Student: Our target is a bacterial integron gene cassette protein. The site mixes oily side chains with charged ones and includes a strand with backbone groups to satisfy. How does a nanobody cover such a surface without stranding polar groups away from water?

Tutor: We can follow that through a series of variants. Structures and outcomes alike are computed, and no experiment backs them.

Student: Here are the sequences, numbered sequentially rather than by an antibody scheme.

Target: MILITRSFSKELTSFDSNTRFELITLISKHDRWLSKNFILLKEDGSLLIYKGYLNGKRVRVVVAKTRKGTYVPLEIFKKESRGGYNIRDDYYSPWPIERMEREIAGDLYETWEVES

Starting nanobody: QVQLQESGGGLVQAGGSLRLSCAASGRTFSIRVMGWFRQAPGKEREFVAAVSMRIPFEYYADSVKGRFTISRDNAKNTVFLQMNSLKPEDTAVYYCAGTVRSTNSVRAEYYDYWGKGTQVTVSS

Co-folded model of the target and the binder:
């Protein structure tokens, strides 16, 4: 199951359709693929926080996994659009989780059960 | 109740394009997602595409990715399916569907409202 927040869906609109499809397909198709192609950054309460790469490593994504197995993409950005801020590979801000929590509480999301 | 009405089906040669429309009428305020399914003779109804009426998010079946585009008219609870690079395998009855459920799916049982269908025939 995947949960798409309004803020994340707006970030997605700046990416081409192939990048959007790659993200959704990879998250929804298999836990095994996620663990192979995404790196666990930390546990944050009941969440497992992963980083991953799309489009030949030009696009980075941060995804949360809930205890119930729901995947919540938190951030997506182009590597070069952050300038020298590559520290996200070693550092994680709590702000995307807080944003996710506010939008879930405000009913600003869609949950999808897709074919696996 | 909600009524869904498809239009825009027809006969087209392979490589051609069609644009389907689905207008929702009645108590449309609660519709969360609208989408398209299709059914070829002797096959099960299959998911094609869906769009959220609440956030800017759409989803496509692998078989139509890159060829079909789903869109919506914010003002009128209408969705469109632009079908490009059509293949004979796309020949089917296309159904518009809508749901009010909190969890959405590619599975037909998650959709509460259905149109009558419109025929799309792609000749070789």
């Amino acid at each position: 199951m995947i949960l798409i927040t309004r803020s994340f869906s707006k970030e997605l609109t700046s990416f081409d359709s192939n990048t959007r499809f790659e993200l959704i397909t990879l998250i929804s198709k298999h836990d095994r693929w996620l663990s192979k192609n995404f790196i666990l950054l930390k546990e944050d309460g009941s969440l497992l926080i992963y980083k991953g790469y799309l489009n030949g490593k030009r696009v980075r994504v941060v995804v949360a996994k809930t205890r119930k197995g729901t995947y919540v993409p938190l951030e997506i950005f182009k590597k070069e659009s952050r300038g020298g801020y590559n520290i996200r590979d070693d550092y994680y801000s709590p702000w995307p989780i807080e944003r996710m929590e506010r939008e879930i509480a405000g009913d600003l999301y869609e949950t999808w059960e897709v074919e696996s | 109740q909600v009524q869904l009405q498809e239009s825009g089906g027809g006969l087209v040669q392979a490589g051609g394009s069609l644009r389907l429309s689905c207008a929702a009428s009645g108590r449309t305020f609660s519709i969360r997602v609208m989408g398209w399914f299709r059914q070829a003779p002797g096959k099960e109804r299959e998911f094609v595409a869906a769009v959220s009426m609440r956030i800017p998010f759409e989803y496509y079946a692998d078989s139509v990715k890159g060829r079909f585009t789903i869109s919506r008219d914010n003002a009128k609870n209408t969705v469109f399916l632009q079908m490009n690079s059509l293949k004979p395998e796309d020949t089917a009855v296309y159904y518009c569907a809508g749901t009010v459920r909190s969890t959405n799916s590619v599975r037909a049982e998650y959709y509460d409202y259905w149109g009558k269908g419109t025929q799309v025939t792609v000749s070789s």

How do they meet?

Tutor: The binder's CDR2 lies across target helices and strands, CDR3 runs along target residues T111 to E115, and R32 in CDR1 pairs with target D107 and E110. Each variant is compared with the template, the best design so far.

Student: With V106I in CDR3, would you predict a stronger or weaker binder?

Tutor: Neither; it is comparable, so the template stays. Valine rests against target E115, while isoleucine only grazes target E113. The extra carbon seems to find little to hold in this setting.

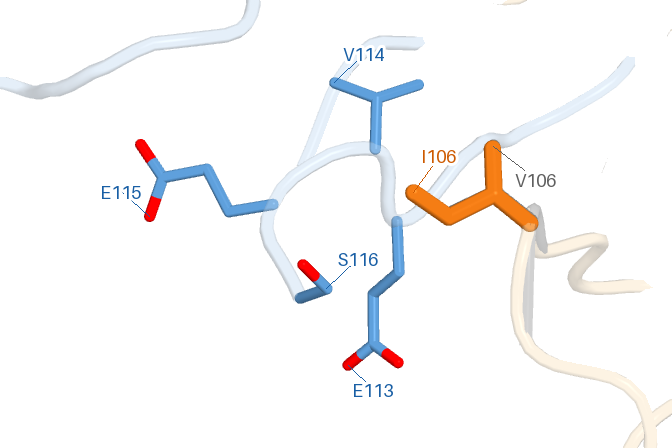
V106I near target E113 to S116, with the old side chain gray, the new one orange and target residues blue. Each close-up shows one of several predicted models, with close polar atoms joined by dashes; a bond that most other predictions lack is treated as absent in the text.

Student: Which better describes the S52N, S105L, Y111R variant, stronger or weaker?

Tutor: Far weaker by prediction, with no reliable binding arrangement. In the template, CDR2's S52 hydrogen-bonds to target E110, while CDR3's S105 and Y111 merely brush target W112. Disturbing the serine's bond is a plausible cause, but the substitutions cannot be separated.

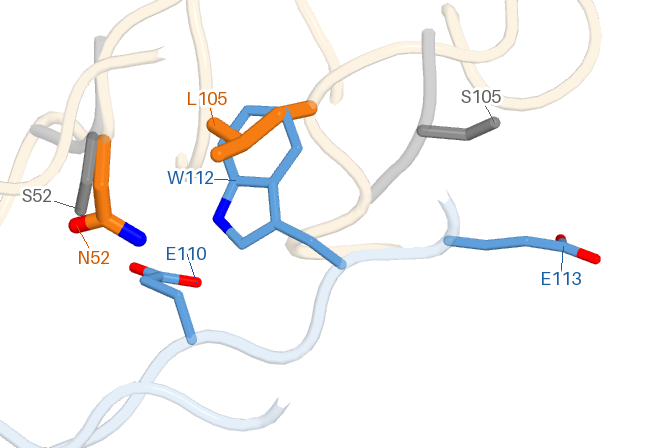
S105L and S52N overlaid on the template's pose, near target E110, W112 and E113.

Student: What happens to predicted affinity with Y110Q in CDR3?

Tutor: It holds steady, and the template is unchanged. The tyrosine hydrogen-bonds to target E113, whereas glutamine makes no lasting contact. That bond apparently contributes little, perhaps because water serves the glutamate equally well.

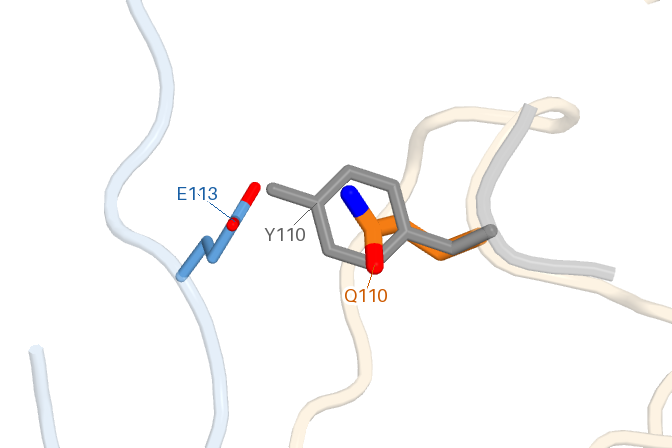
Y110Q beside target E113.

Student: Would I55F in CDR2 give a stronger or weaker binder?

Tutor: Stronger, the prediction says, and it becomes the template. Both residues lie against target R6, Y109 and E110, but phenylalanine trades target I4 for L108. A broad, flat ring probably fits better among these side chains, since even arginine and glutamate have nonpolar stems.

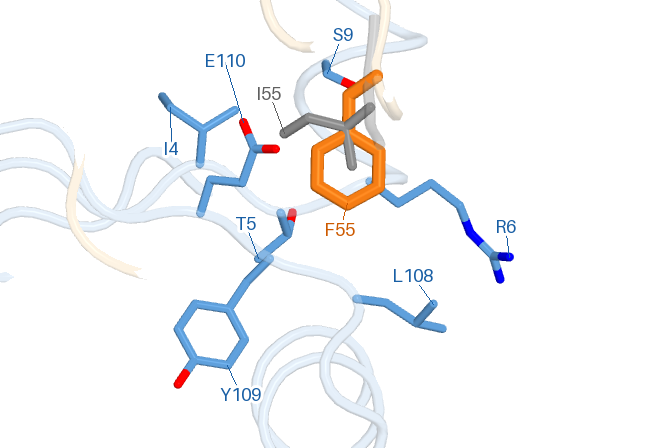
I55F among target I4, R6, L108, Y109 and E110.

Student: Is the S52Q, F57Y, T103K variant stronger or weaker than the template?

Tutor: It is predicted to be far weaker, and no pose is trustworthy. Binder S52 normally bonds to target E110, and CDR3's T103 touches target M1. In CDR2, F57 nestles among target I4, L12, I24 and W112, where a tyrosine hydroxyl could lack a partner. Any of these changes might be responsible.

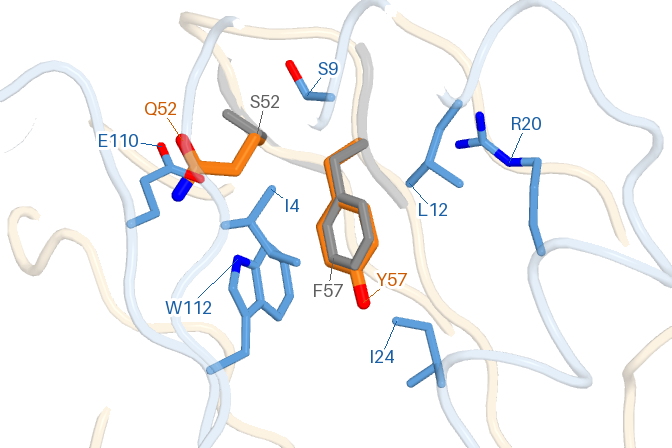
F57Y and S52Q overlaid on the template's pose, near target I4, L12, I24, E110 and W112.

Student: How does affinity respond to S52K, Y59R and N104V?

Tutor: Computed affinity falls sharply, leaving no credible pose. Lysine might look suited to target E110, but it is much longer than the serine bonded there. Meanwhile, CDR2's Y59 gives up a ring that covers target I24, W112 and V114, and branched valine replaces CDR3's N104, whose backbone pairs with target T111 and E113. The blame stays shared.

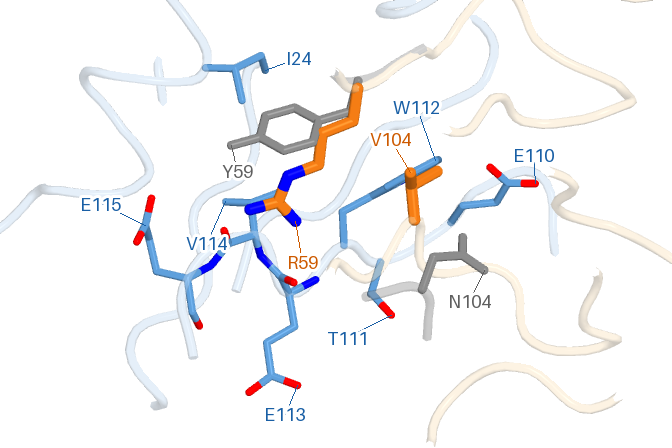
Y59R and N104V overlaid on the template's pose, near target I24 and E110 to E115.

Student: Would you call F55K stronger or weaker?

Tutor: Far weaker in the prediction, which finds no dependable pose. This substitution removes the ring from target R6, L108, Y109 and E110 and puts a positive charge near that arginine. I infer that the position needs nonpolar bulk, despite the nearby glutamate.

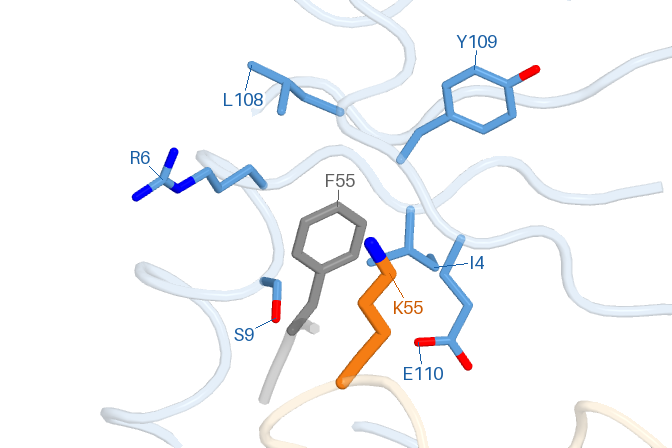
F55K with target R6, L108, Y109 and E110.

Student: Which describes Y59E, a stronger binder or a weaker one?

Tutor: A far weaker one is predicted, again without a settled pose. Tyrosine covers target I24, W112 and V114. Glutamate would bring a water-loving charge to that greasy patch, near acidic target E115. The earlier variant with arginine here also fares badly, consistent with a need for an uncharged ring.

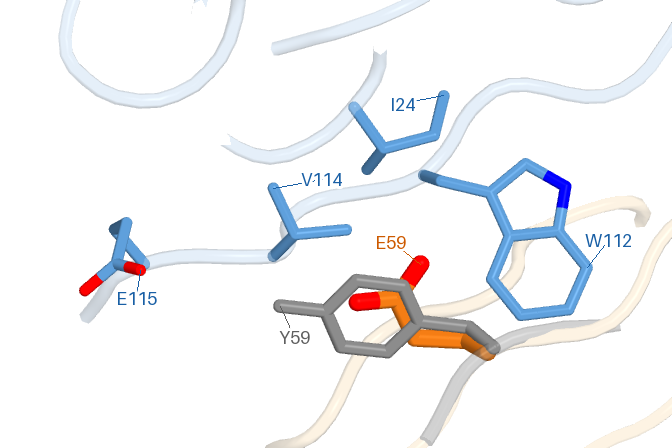
Y59E overlaid on the template's pose, near target I24, W112, V114 and E115.

Student: What does Y110R do to affinity?

Tutor: Predicted affinity rises, and this is the new template. The hydrogen bond to target E113 becomes a salt bridge, and binder T103 now touches E113 too. Since neutral glutamine makes no difference here, a positive charge on a long side chain is the likely advantage.

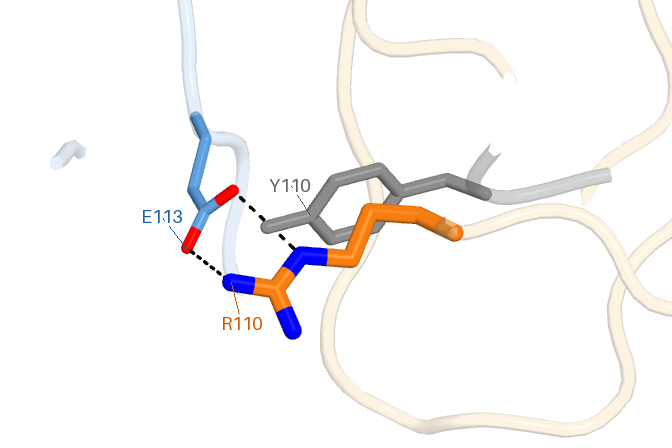
Y110R beside target E113.

Student: With S52N, F57Y and N104Y, do you expect stronger or weaker binding?

Tutor: Far weaker is expected, with no convincing pose. The variant alters the serine bonded to target E110, the phenylalanine in the nonpolar cluster around target I24, and the asparagine lying on target W112. Each side chain grows, so crowding is possible, though we cannot say where.

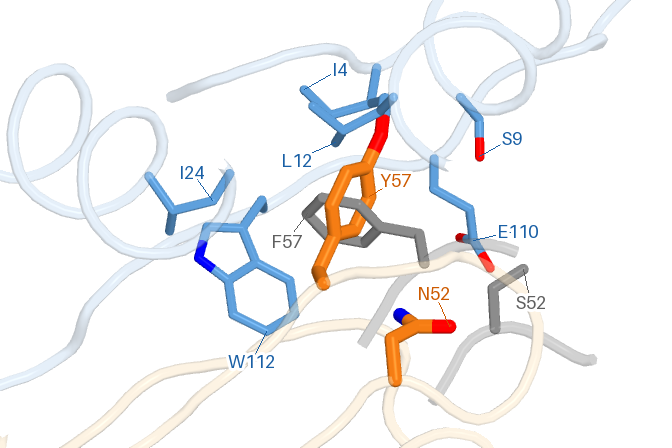
F57Y and S52N with target I4, L12, I24, E110 and W112.

Student: Is R32P stronger or weaker than the template?

Tutor: Weaker by prediction, so the arginine stays. Its salt bridge to target D107 disappears, and proline hardly reaches target E110. Binder R54 also loses its bonds to target Y109 and E110, and a new contact between binder Y59 and target F21 does not compensate. Both the lost charge and proline's constrained backbone could matter.

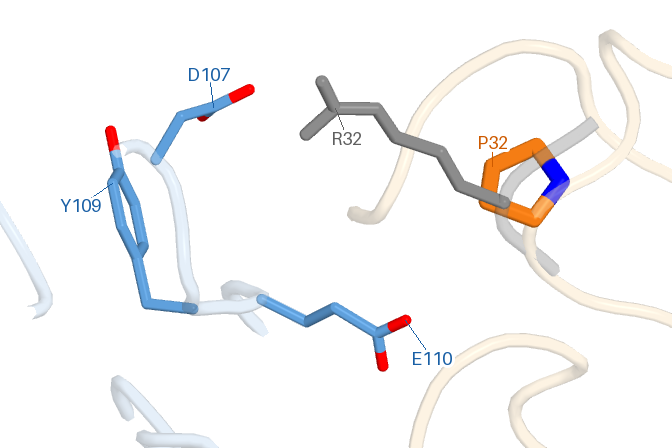
R32P near target D107, Y109 and E110.

Student: What happens to affinity with R54H, P56W and F57M, all in CDR2?

Tutor: Modelled affinity drops steeply, and the pose is unresolved. In the template, R54 bonds to the backbone of target D107 and Y109 and pairs with E110, P56 rests on the helix at target S9, K10 and T13, and F57 fills the nonpolar cluster. Flexible methionine may fill it less well, but this variant cannot establish that.

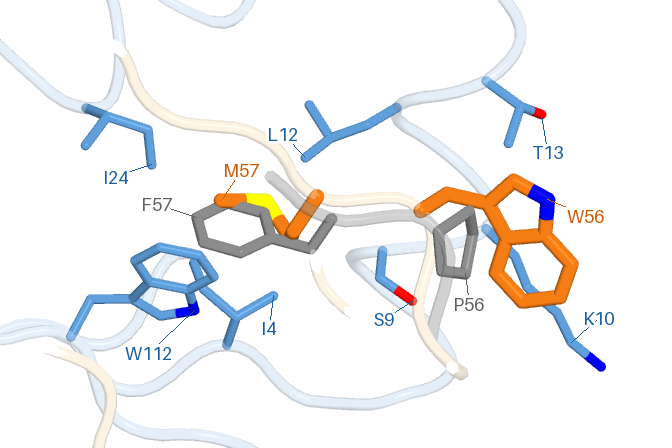
F57M and P56W with target I4, S9, K10, L12, T13, I24 and W112.

Student: Would A50G in CDR2 bind more strongly or more weakly?

Tutor: Far more weakly, according to the prediction. Alanine's methyl presses on target W112, which glycine scarcely touches. Binder S52, S105 and V106 also lose contacts with target E110, E113 and E115, respectively. Removing one methyl may leave a cavity and loosen the backbone, unsettling the wider interface.

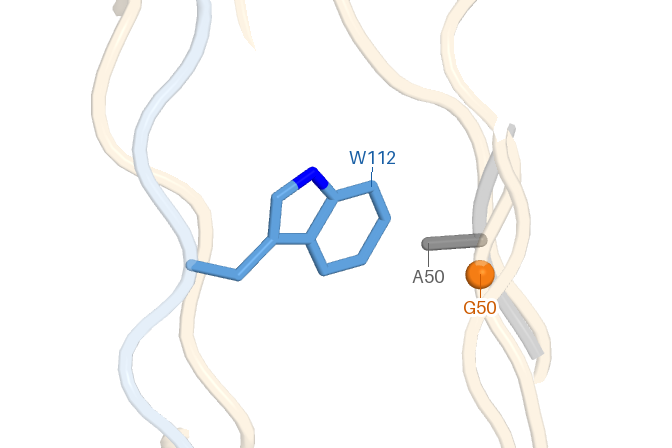
A50G beside target W112.

Student: On the present template, is V106I stronger or weaker?

Tutor: Stronger by prediction, and it is carried forward. Both residues touch target V114 and E115, though binder 106 and S105 lose their hydrogen bonds to the target E113 backbone. The contacts do not explain the gain. The same substitution is neutral before I55F and Y110R, so context seems to matter.

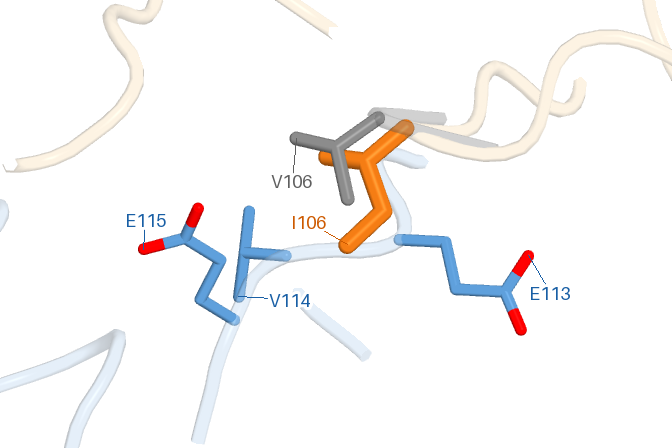
V106I with target E113, V114 and E115.

Student: How does T103V affect affinity?

Tutor: Predicted affinity falls a long way. Threonine only skims target T111, while valine sits against target E113, and binder R54 loses its salt bridge to target E110. Swapping a hydroxyl for a methyl beside a carboxylate may be costly, but the contacts hardly account for so large a fall.

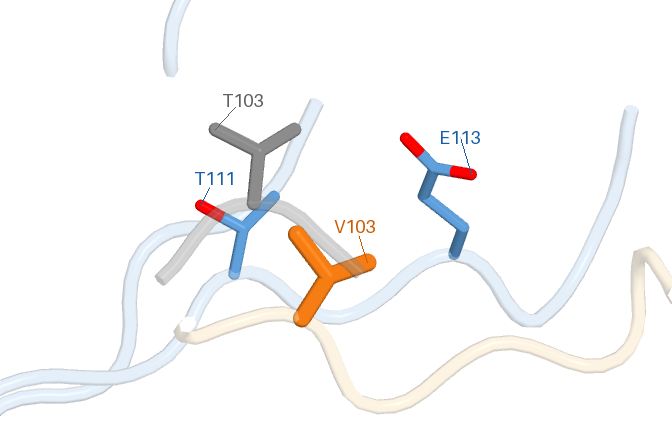
T103V near target T111 and E113.

Student: Would P56Y, N104G and I106Y make a stronger or weaker binder?

Tutor: A stronger one is predicted, and it becomes the template. Binder Y56 keeps proline's contacts on the helix and adds a backbone hydrogen bond to target S9, which proline, lacking an NH, could not donate. G104 leaves target W112 but retains the backbone pairing with T111 and E113. Y106 spans target E113 to E115 and restores a backbone bond to E113. Binder T103 gains a hydrogen bond to target T111, although R54 loses its salt bridge. CDR3 may sit more snugly along the strand, but the credit belongs to the combination.

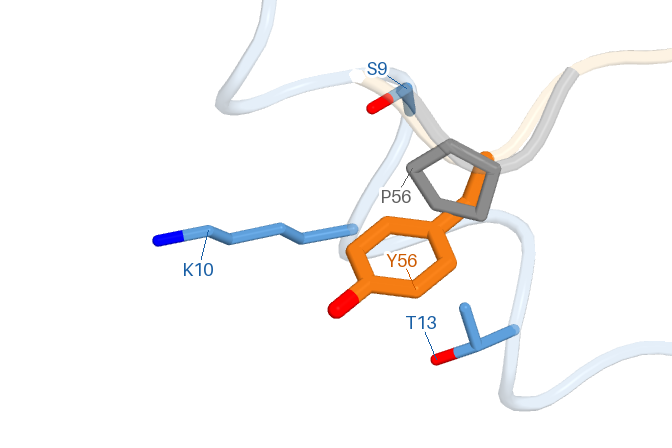
P56Y with target S9, K10 and T13.

Student: Is Y106T stronger or weaker than that template?

Tutor: Weaker in the prediction, so tyrosine stays. Threonine keeps the backbone bond to target E113, but its packing shrinks to V114 alone. Binder Y59 also loses a hydrogen bond to the target E115 backbone. This suggests that the ring's wide coverage is useful.

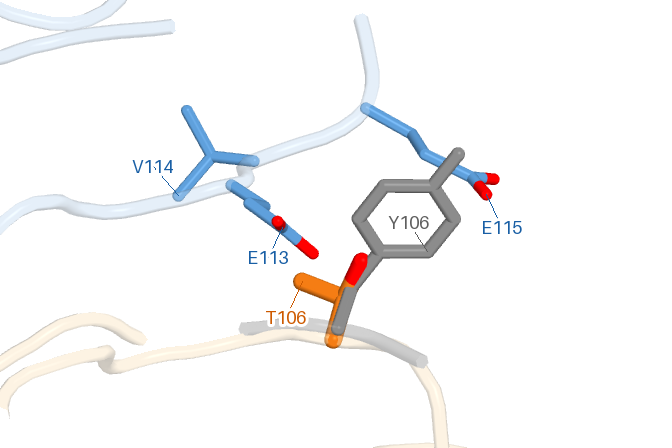
Y106T with target E113, V114 and E115.

Student: What happens to affinity with R54S, Y56W and R110H?

Tutor: It is predicted to hold steady, so the template stands. Binder S54 loses arginine's bonds to the target backbone, H110 loses the salt bridge to target E113, and W56 keeps tyrosine's contacts. Binder R32 switches from target D107 to E110, and R107 reaches target E113. Gains may be offsetting losses. Evidently, tryptophan can be accommodated at 56, and R54 is dispensable in this combination.

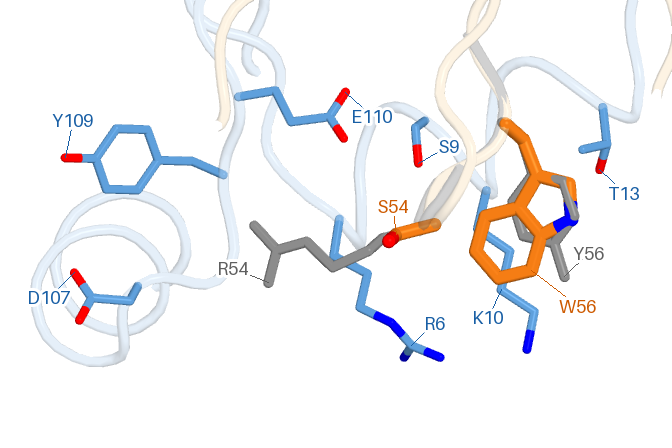
Y56W and R54S near target S9, K10, T13, D107, Y109 and E110.

Student: Which design is best overall?

Tutor: The one carrying I55F, P56Y, N104G, V106Y and Y110R. It has a confidently modelled interface and is predicted to bind far better than the start.

Its sequence: QVQLQESGGGLVQAGGSLRLSCAASGRTFSIRVMGWFRQAPGKEREFVAAVSMRFYFEYYADSVKGRFTISRDNAKNTVFLQMNSLKPEDTAVYYCAGTVRSTGSYRAERYDYWGKGTQVTVSS

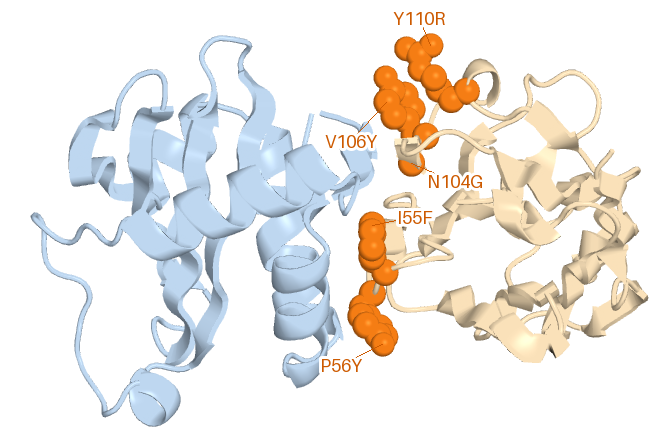
The final complex, with the target pale blue, the binder pale orange and side chains that differ from the start as orange spheres.

Student: So what does this target want from a binder?

Tutor: The predictions favor a nonpolar core around target W112 and I24, covered by binder A50, F57 and Y59, with phenylalanine at 55 against target R6 and Y109. They favor CDR3 backbone pairing with target T111 and E113, and a broad ring at 106. Aromatics at 56 and glycine at 104 fit well, though neither is tested alone. Arginines at binder 32 and 110 suit the acidic target D107 and E113.

They disfavor lysine at binder 55, glutamate at 59, glycine at 50, proline at 32, valine at 103 and threonine at 106. Keeping S52 and F57 is also prudent: every variant altering either is predicted to be far weaker, although each carries other substitutions too.